# Fitting a nanobody to an acidic surface of corrinoid protein DSY3155

A surface that mixes carboxylates with exposed nonpolar side chains poses a chemical problem: a binder must cover the nonpolar groups without stripping water from charges for which it offers no partner. The B12-binding N-terminal domain of corrinoid protein DSY3155, from Desulfitobacterium hafniense, presented such a site to a nanobody. All structures and effects on binding described here came from computation, and none was measured experimentally.

Target sequence: MIMSLLDELKQAIIDGDEDIVAELSQKAVDEDLDLVDTVQSGLVKGIEVVGTAWKEGEMFLPDVMMSAEAMKVGLAILEPEIAKKGMSEG

Starting nanobody: QLQLVESGGGLVQAGGSLRLSCTASGSAKSMGWFRQGPGKEREFVAVIRTRSMDTYYVDSVKGRFTISRDNAKNTLYLQMNSLKSEDTAVYYCAAGPGMDDKIKMYWGKGTRVTVSS

Backbone model:
């Protein structure tokens, strides 16, 4: 099955894979994707899935914490690039 | 689909030891133990992450319980030492998320541990 970059990013957040999140976040920047949508549909949606799974007893807490850390990694890449585009377009 | 089979439960005197085992039919990113004592909610005991082998424990078992995993046998262990009556519970092996796309924790049927004073 072929997944979109945003679906892969969401899954990487769910998996707590910081390296993959960094790679896909940088790829979204390099491909000039809609970075606000990348944050929302990739990172935020991923962490919402994790939060629901934890609340329902479907994840161990350390795994939830690794997903949260992976989100921080993705934001560190995407937020500066969003700010650059806002200033350029602005 | 991911099946977990616990063993090793039984009756033991306070201060004694037991070793629980859990054989898994497949891989998961984390494997661990929960327990449910009489009239209590199920509580987390310990977890080990498959890739890093990092471990985490509830405070009440630190220094007494050791979680470990034999990757070759896909088997999870819980060595329980210095057992106390409050450790009496059904112990459940749990694993998740699986290596597929689904966020799901899989549970064994449990093994009963009774610690007599």
């Amino acid at each position: 099955m072929i997944m979109s970059l945003l679906d892969e990013l969401k899954q990487a957040i769910i998996d707590g894979d910081e390296d993959i999140v960094a790679e896909l976040s940088q790829k979204a920047v390099d491909e000039d994707l809609d970075l606000v949508d990348t944050v929302q549909s990739g990172l935020v949606k991923g962490i919402e899935v994790v939060g629901t799974a934890w609340k329902e007893g479907e994840m161990f807490l350390p795994d939830v914490m690794m997903s949260a850390e992976a989100m921080k990694v993705g934001l560190a890449i995407l937020e500066p690039e969003i700010a650059k585009k806002g200033m350029s377009e602005g | 689909q991911l099946q977990l089979v616990e063993s090793g439960g039984g009756l033991v005197q306070a201060g004694g030891s037991l070793r629980l085992s859990c054989t898994a039919s497949g891989s998961a990113k984390s494997m661990g133990w929960f327990r449910q004592g009489p009239g209590k909610e199920r509580e987390f005991v310990a977890v080990i992450r498959t890739r890093s082998m990092d471990t985490y424990y509830v405070d009440s078992v630190k220094g007494r319980f050791t979680i470990s995993r034999d990757n070759a046998k896909n088997t999870l262990y819980l060595q329980m030492n210095s057992l106390k009556s409050e450790d009496t519970a059904v112990y459940y092996c749990a694993a998740g998320p699986g290596m597929d796309d689904k966020i799901k924790m899989y549970w064994g049927k449990g093994t009963r541990v009774t610690v007599s004073s």

Numbering is sequential along each chain and follows no antibody scheme. Initially, binder Lys29, Arg49 and Arg51 formed salt bridges with target Asp15, Asp63 and Asp17, respectively. Several binder residues surrounded target Phe60, while binder Ile103 lay against target Ile14, Val49, Ala53 and Met59. Each design was made from, and compared with, the best so far, called the incumbent.

## 1. K29R

The replacement K29R left predicted binding essentially unchanged. Arginine preserved the lysine's salt bridge to target Asp15 and added a hydrogen bond to that residue's backbone. However, binder Arg51 lost its salt bridge and binder Asp101 approached the like-charged Asp15, perhaps cancelling any gain. The starting nanobody remained the incumbent.

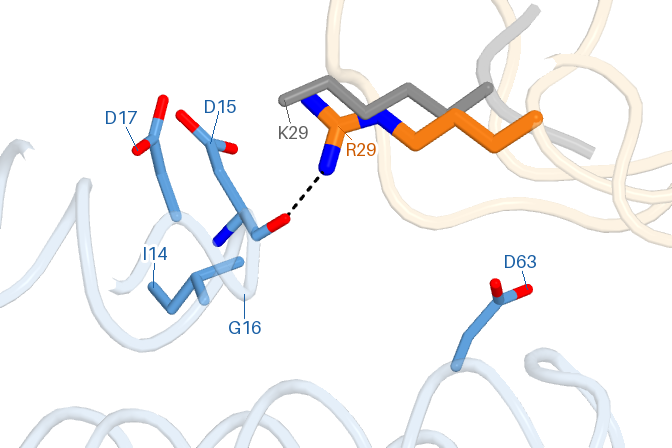
K29R is shown with the old side chain in gray, the new in orange, and target residues, including Asp15 and Asp17, in blue. These views use one predicted model apiece and draw its polar contacts as dashes; the text counts only contacts that most of the models share.

## 2. M53G and G96R

Combining M53G with G96R made no appreciable difference to predicted binding, and neither was kept. Binder position 53 had no stable contact in either form. Arg96 reached target Met59, Phe60 and Asp63, pairing with the aspartate, where glycine had only grazed the surface. Binder Phe44 and Arg49 lost packing contacts, which may have offset these additions.

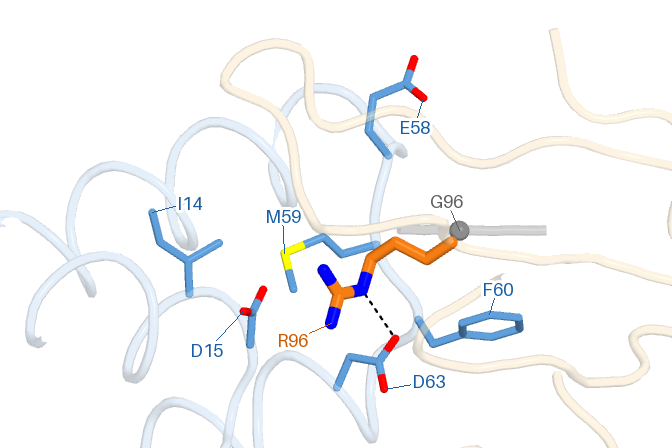
G96R is shown beside target Met59, Phe60 and Asp63.

## 3. R49K, G96L and M105S

With R49K, G96L and M105S, predicted binding improved, and this design became the incumbent. Lys49 retained the salt bridge to target Asp63 and gained a hydrogen bond to the backbone of target Asp15. Leu96 supplied nonpolar bulk that glycine lacked, resting against target Phe60 and Asp63. Ser105 gave up methionine's contact with target Met59, but kept the backbone hydrogen bond to target Glu58 and added one through its hydroxyl. Binder Asp101 also paired with target Lys10. No replacement could be credited individually.

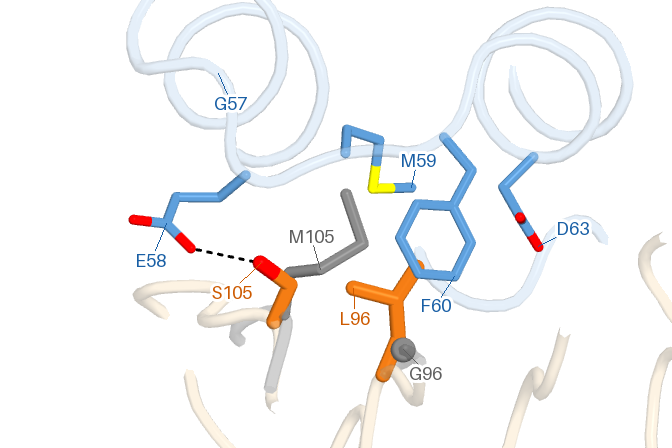
M105S and G96L are shown with target Glu58, Met59, Phe60 and Asp63.

## 4. K29Y

The predicted effect of K29Y was slightly positive, and it was carried forward. Tyrosine surrendered the salt bridge to target Asp15 but lay against both that residue and target Ile14, while binder Trp107 gained contact with target Phe60. An exposed ion pair often contributes little in water, so covering nonpolar surface may have been the better trade.

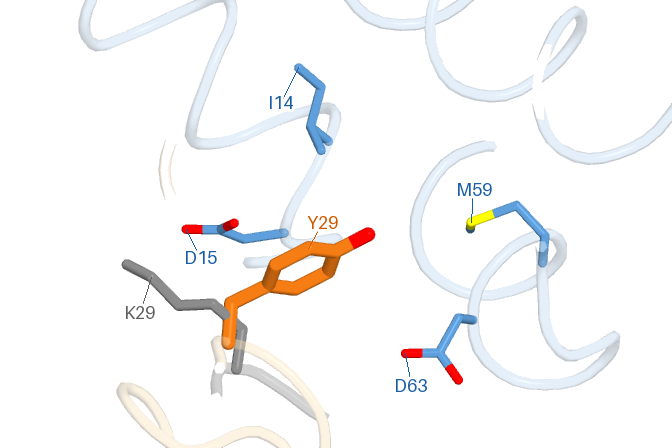
K29Y is shown near target Ile14 and Asp15.

## 5. A94F and D100H

Predicted binding was about the same after A94F and D100H, so the incumbent stood. Phe94 touched target Phe60 as alanine had, and His100 brushed target Gln11 and Ile14, where aspartate had made no lasting contact. Binder Leu96 and Ser105 both lost contact with Phe60, suggesting that the larger residue merely redistributed the packing.

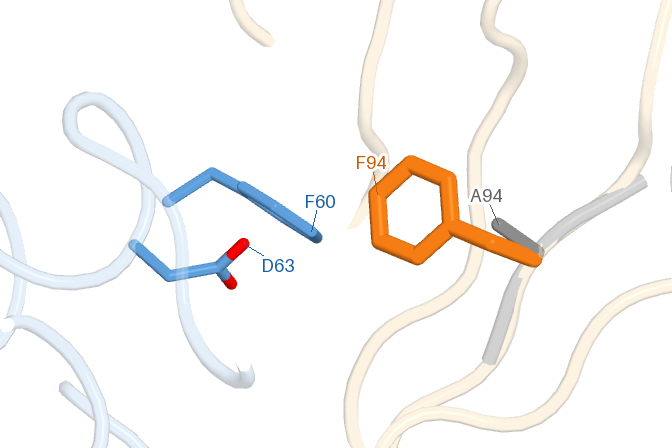
A94F is shown with target Phe60 and Asp63.

## 6. S105A

S105A left predicted binding effectively unaltered and was not adopted. Alanine lost the serine hydroxyl's hydrogen bonds to target Glu58, but preserved the backbone hydrogen bond and the contact with target Phe60. The hydroxyl therefore appeared dispensable, whereas the backbone bond was common to methionine, serine and alanine.

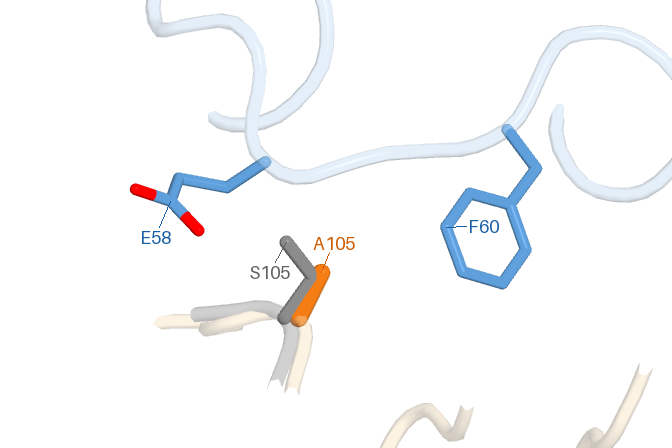
S105A is shown beside target Glu58 and Phe60.

## 7. L96F, D100F and S105K

Together, L96F, D100F and S105K greatly reduced predicted binding and were discarded. In the incumbent, Leu96 lay against target Met59, Phe60 and Asp63, Ser105 bonded to target Glu58, and Asp100 had no stable partner. The new complex could not be modelled reliably, so its contacts offered no explanation.

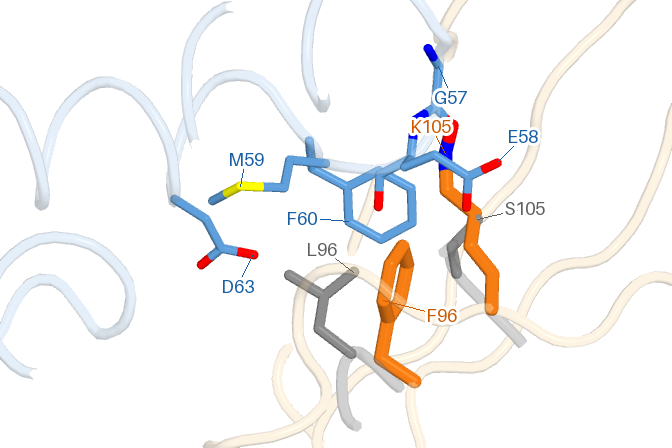
S105K and L96F are shown with target Glu58, Met59, Phe60 and Asp63.

## 8. A94Y

A94Y had a negative predicted effect, and alanine was retained. Tyrosine exchanged contact with target Phe60 for a hydrogen bond to target Asp63. Binder Leu96 lost Phe60, binder Ile103 lost target Met59, and binder Asp54 came near target Asp17 and Asp19. Since phenylalanine had been tolerated in design 5, accommodating the hydroxyl seemed a likelier cause than ring size alone.

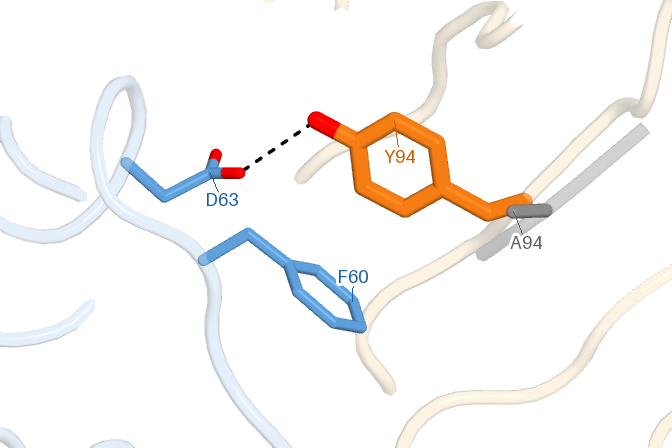
A94Y is shown near target Phe60 and Asp63.

## 9. R51V, D54S and P97T

Predicted binding improved slightly with R51V, D54S and P97T, all of which entered the incumbent. Arg51 had only grazed target Asp17, and none of the new residues made stable contact. Binder Val47 gained target Met66, while binder Tyr56 lost target Pro62. Removing a carboxylate near an acidic surface might have helped, but the contacts did not clearly explain the gain.

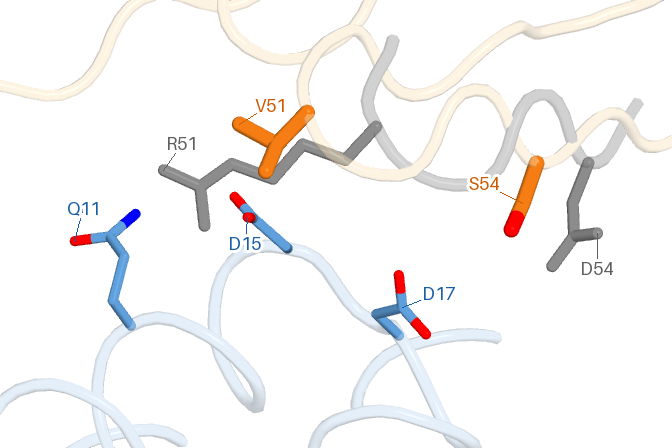
R51V and D54S are shown with target Gln11, Asp15 and Asp17.

## 10. Y29R, K49Y and Y56I

The predicted effect of Y29R, K49Y and Y56I was strongly negative, and the incumbent was kept. Previously, binder Tyr29 had touched target Asp15, Tyr56 had touched target Met66, and Lys49 had paired with target Asp63. No dependable arrangement emerged for the new design. Losing the positive charge at position 49 was a plausible cause, although it was not tested alone.

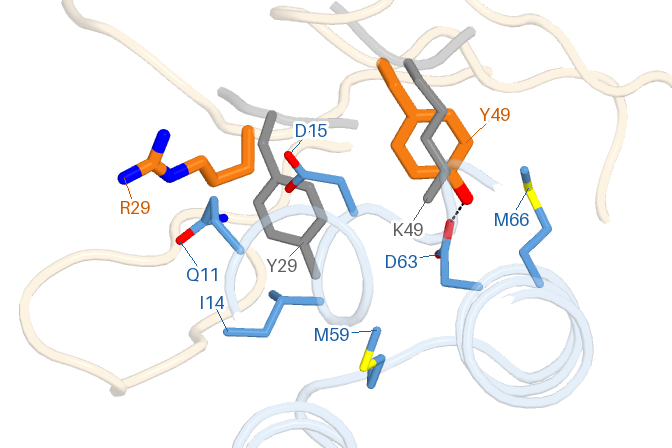
K49Y and Y29R are shown with target Asp15, Asp63 and Met66.

## 11. V47R and Y106I

V47R with Y106I sharply reduced predicted binding, and both were dropped. Arg47 traded valine's contact with target Met66 for a salt bridge to target Asp63, and Ile106 lost tyrosine's marginal contact with target Phe60. Binder Tyr29 also parted from target Asp15. Because binder Lys49 already paired with Asp63, another cation may have offered too little to repay the disturbed packing.

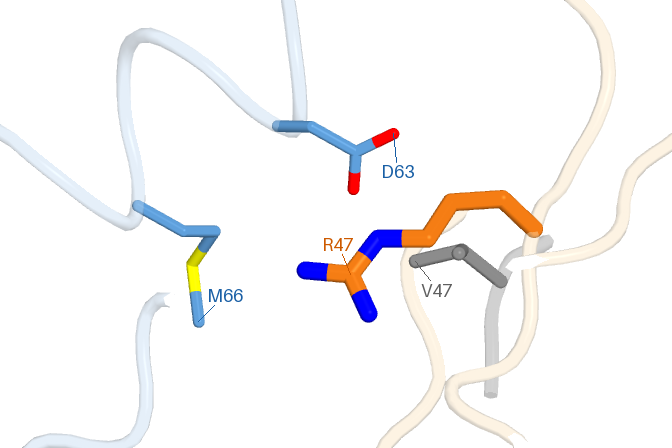
V47R is shown beside target Asp63 and Met66.

## 12. S54K, Y56W and D101M

Predicted binding was reduced by S54K, Y56W and D101M, so none was retained. Lys54 formed a new salt bridge with target Asp19, and Trp56 touched target Met66 as tyrosine had. Met101 lay against target Lys10 and Lys45, but lacked aspartate's salt bridge to Lys10 and its contact with target Val49. This basic corner probably suited a carboxylate better, though the replacements were not separated.

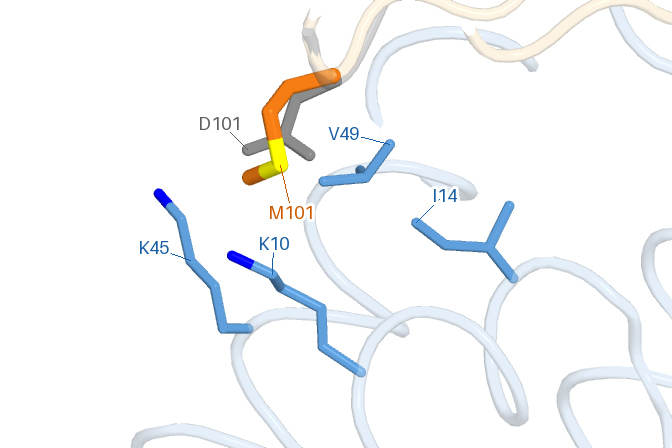
D101M is shown with target Lys10, Ile14, Lys45 and Val49.

## 13. L96F

On its own, L96F had a large negative predicted effect, and leucine stayed. Leucine had fitted against target Met59, Phe60 and Asp63, whereas the phenylalanine design could not be placed with confidence. As glycine and the long, flexible arginine had both been accommodated earlier, the rigid ring was the likely obstacle. This replacement could also have accounted for design 7.

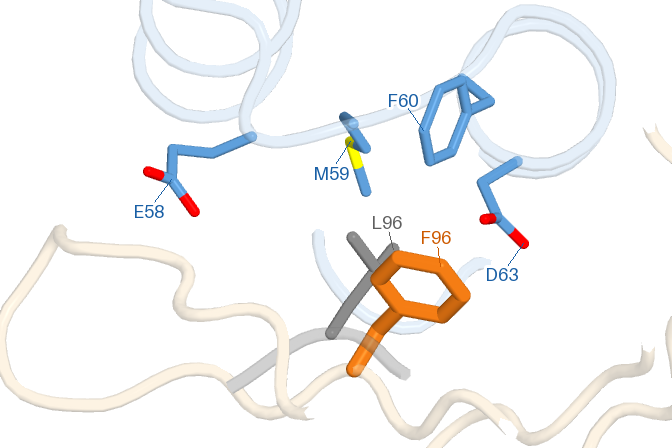
L96F is shown near target Met59, Phe60 and Asp63.

## 14. G98L and K104R

G98L and K104R greatly improved predicted binding, giving a new incumbent. Leu98 settled against target Ile14, where glycine had made no stable contact, while Arg104, like lysine, only skimmed target Glu58. Binder Val47 lost contact with target Met66. Burial of Ile14 was the more evident explanation, but neither replacement was examined alone.

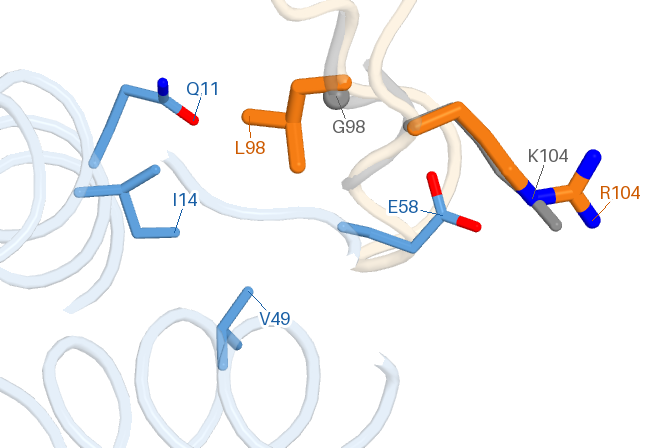
G98L and K104R are shown with target Gln11, Ile14, Val49 and Glu58.

## 15. Y29I, L96G and M99R

With Y29I, L96G and M99R, predicted binding was greatly reduced, and the incumbent stood. The replacements removed the ring covering target Ile14 and Asp15 and the leucine against target Met59, Phe60 and Asp63; binder Met99 had lacked a stable partner. Lost packing was a reasonable inference, but there was no trustworthy model of the complex to confirm it.

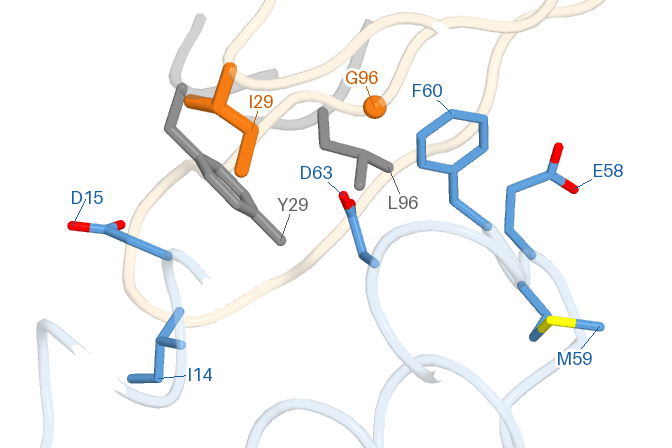
L96G and Y29I are shown with target Ile14, Asp15, Met59, Phe60 and Asp63.

## The final design and the preferences of the site

Design 14 was the best overall, with a confidently modelled interface and predicted binding greatly improved over the start. It carried K29Y, R49K, R51V, D54S, G96L, P97T, G98L, K104R and M105S.

Final nanobody: QLQLVESGGGLVQAGGSLRLSCTASGSAYSMGWFRQGPGKEREFVAVIKTVSMSTYYVDSVKGRFTISRDNAKNTLYLQMNSLKSEDTAVYYCAALTLMDDKIRSYWGKGTRVTVSS

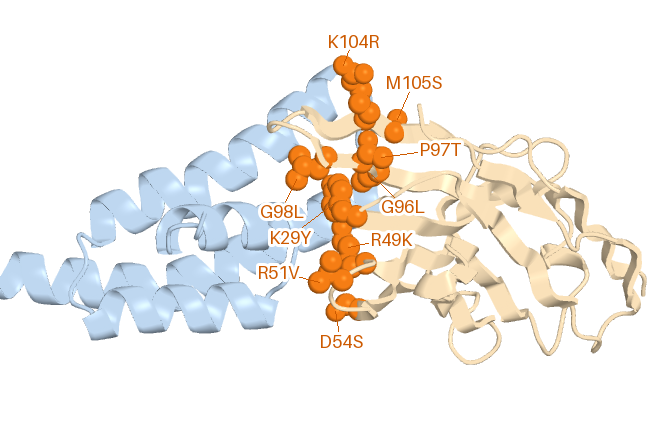
The final complex is shown with the target in pale blue, the binder in pale orange, and side chains differing from the start as orange spheres.

The predictions favored close nonpolar coverage. Binder Phe34, Ala94, Leu96 and Trp107 surrounded target Phe60, binder Tyr29 and Leu98 covered target Ile14, and binder Ile103 lay against target Val49, Val50, Ala53 and Met59. The favored polar anchors were a cation at binder position 49 and the hydrogen-bonding Ser30 for target Asp63, a carboxylate at binder position 101 for target Lys10, and a backbone hydrogen bond to target Glu58 from binder position 105, where serine and alanine served about equally.

The predictions disfavored phenylalanine at binder position 96 and tyrosine at 94. Less certainly, because the evidence came from combined replacements, they also disfavored removing the charges at 49 and 101 or placing arginine at 47. Despite the site's acidity, no design that introduced a new cation to form a salt bridge improved predicted binding. The preferred binder kept its charge pairs with target Asp63 and Lys10 and covered the neighboring nonpolar surface with side chains of suitable shape.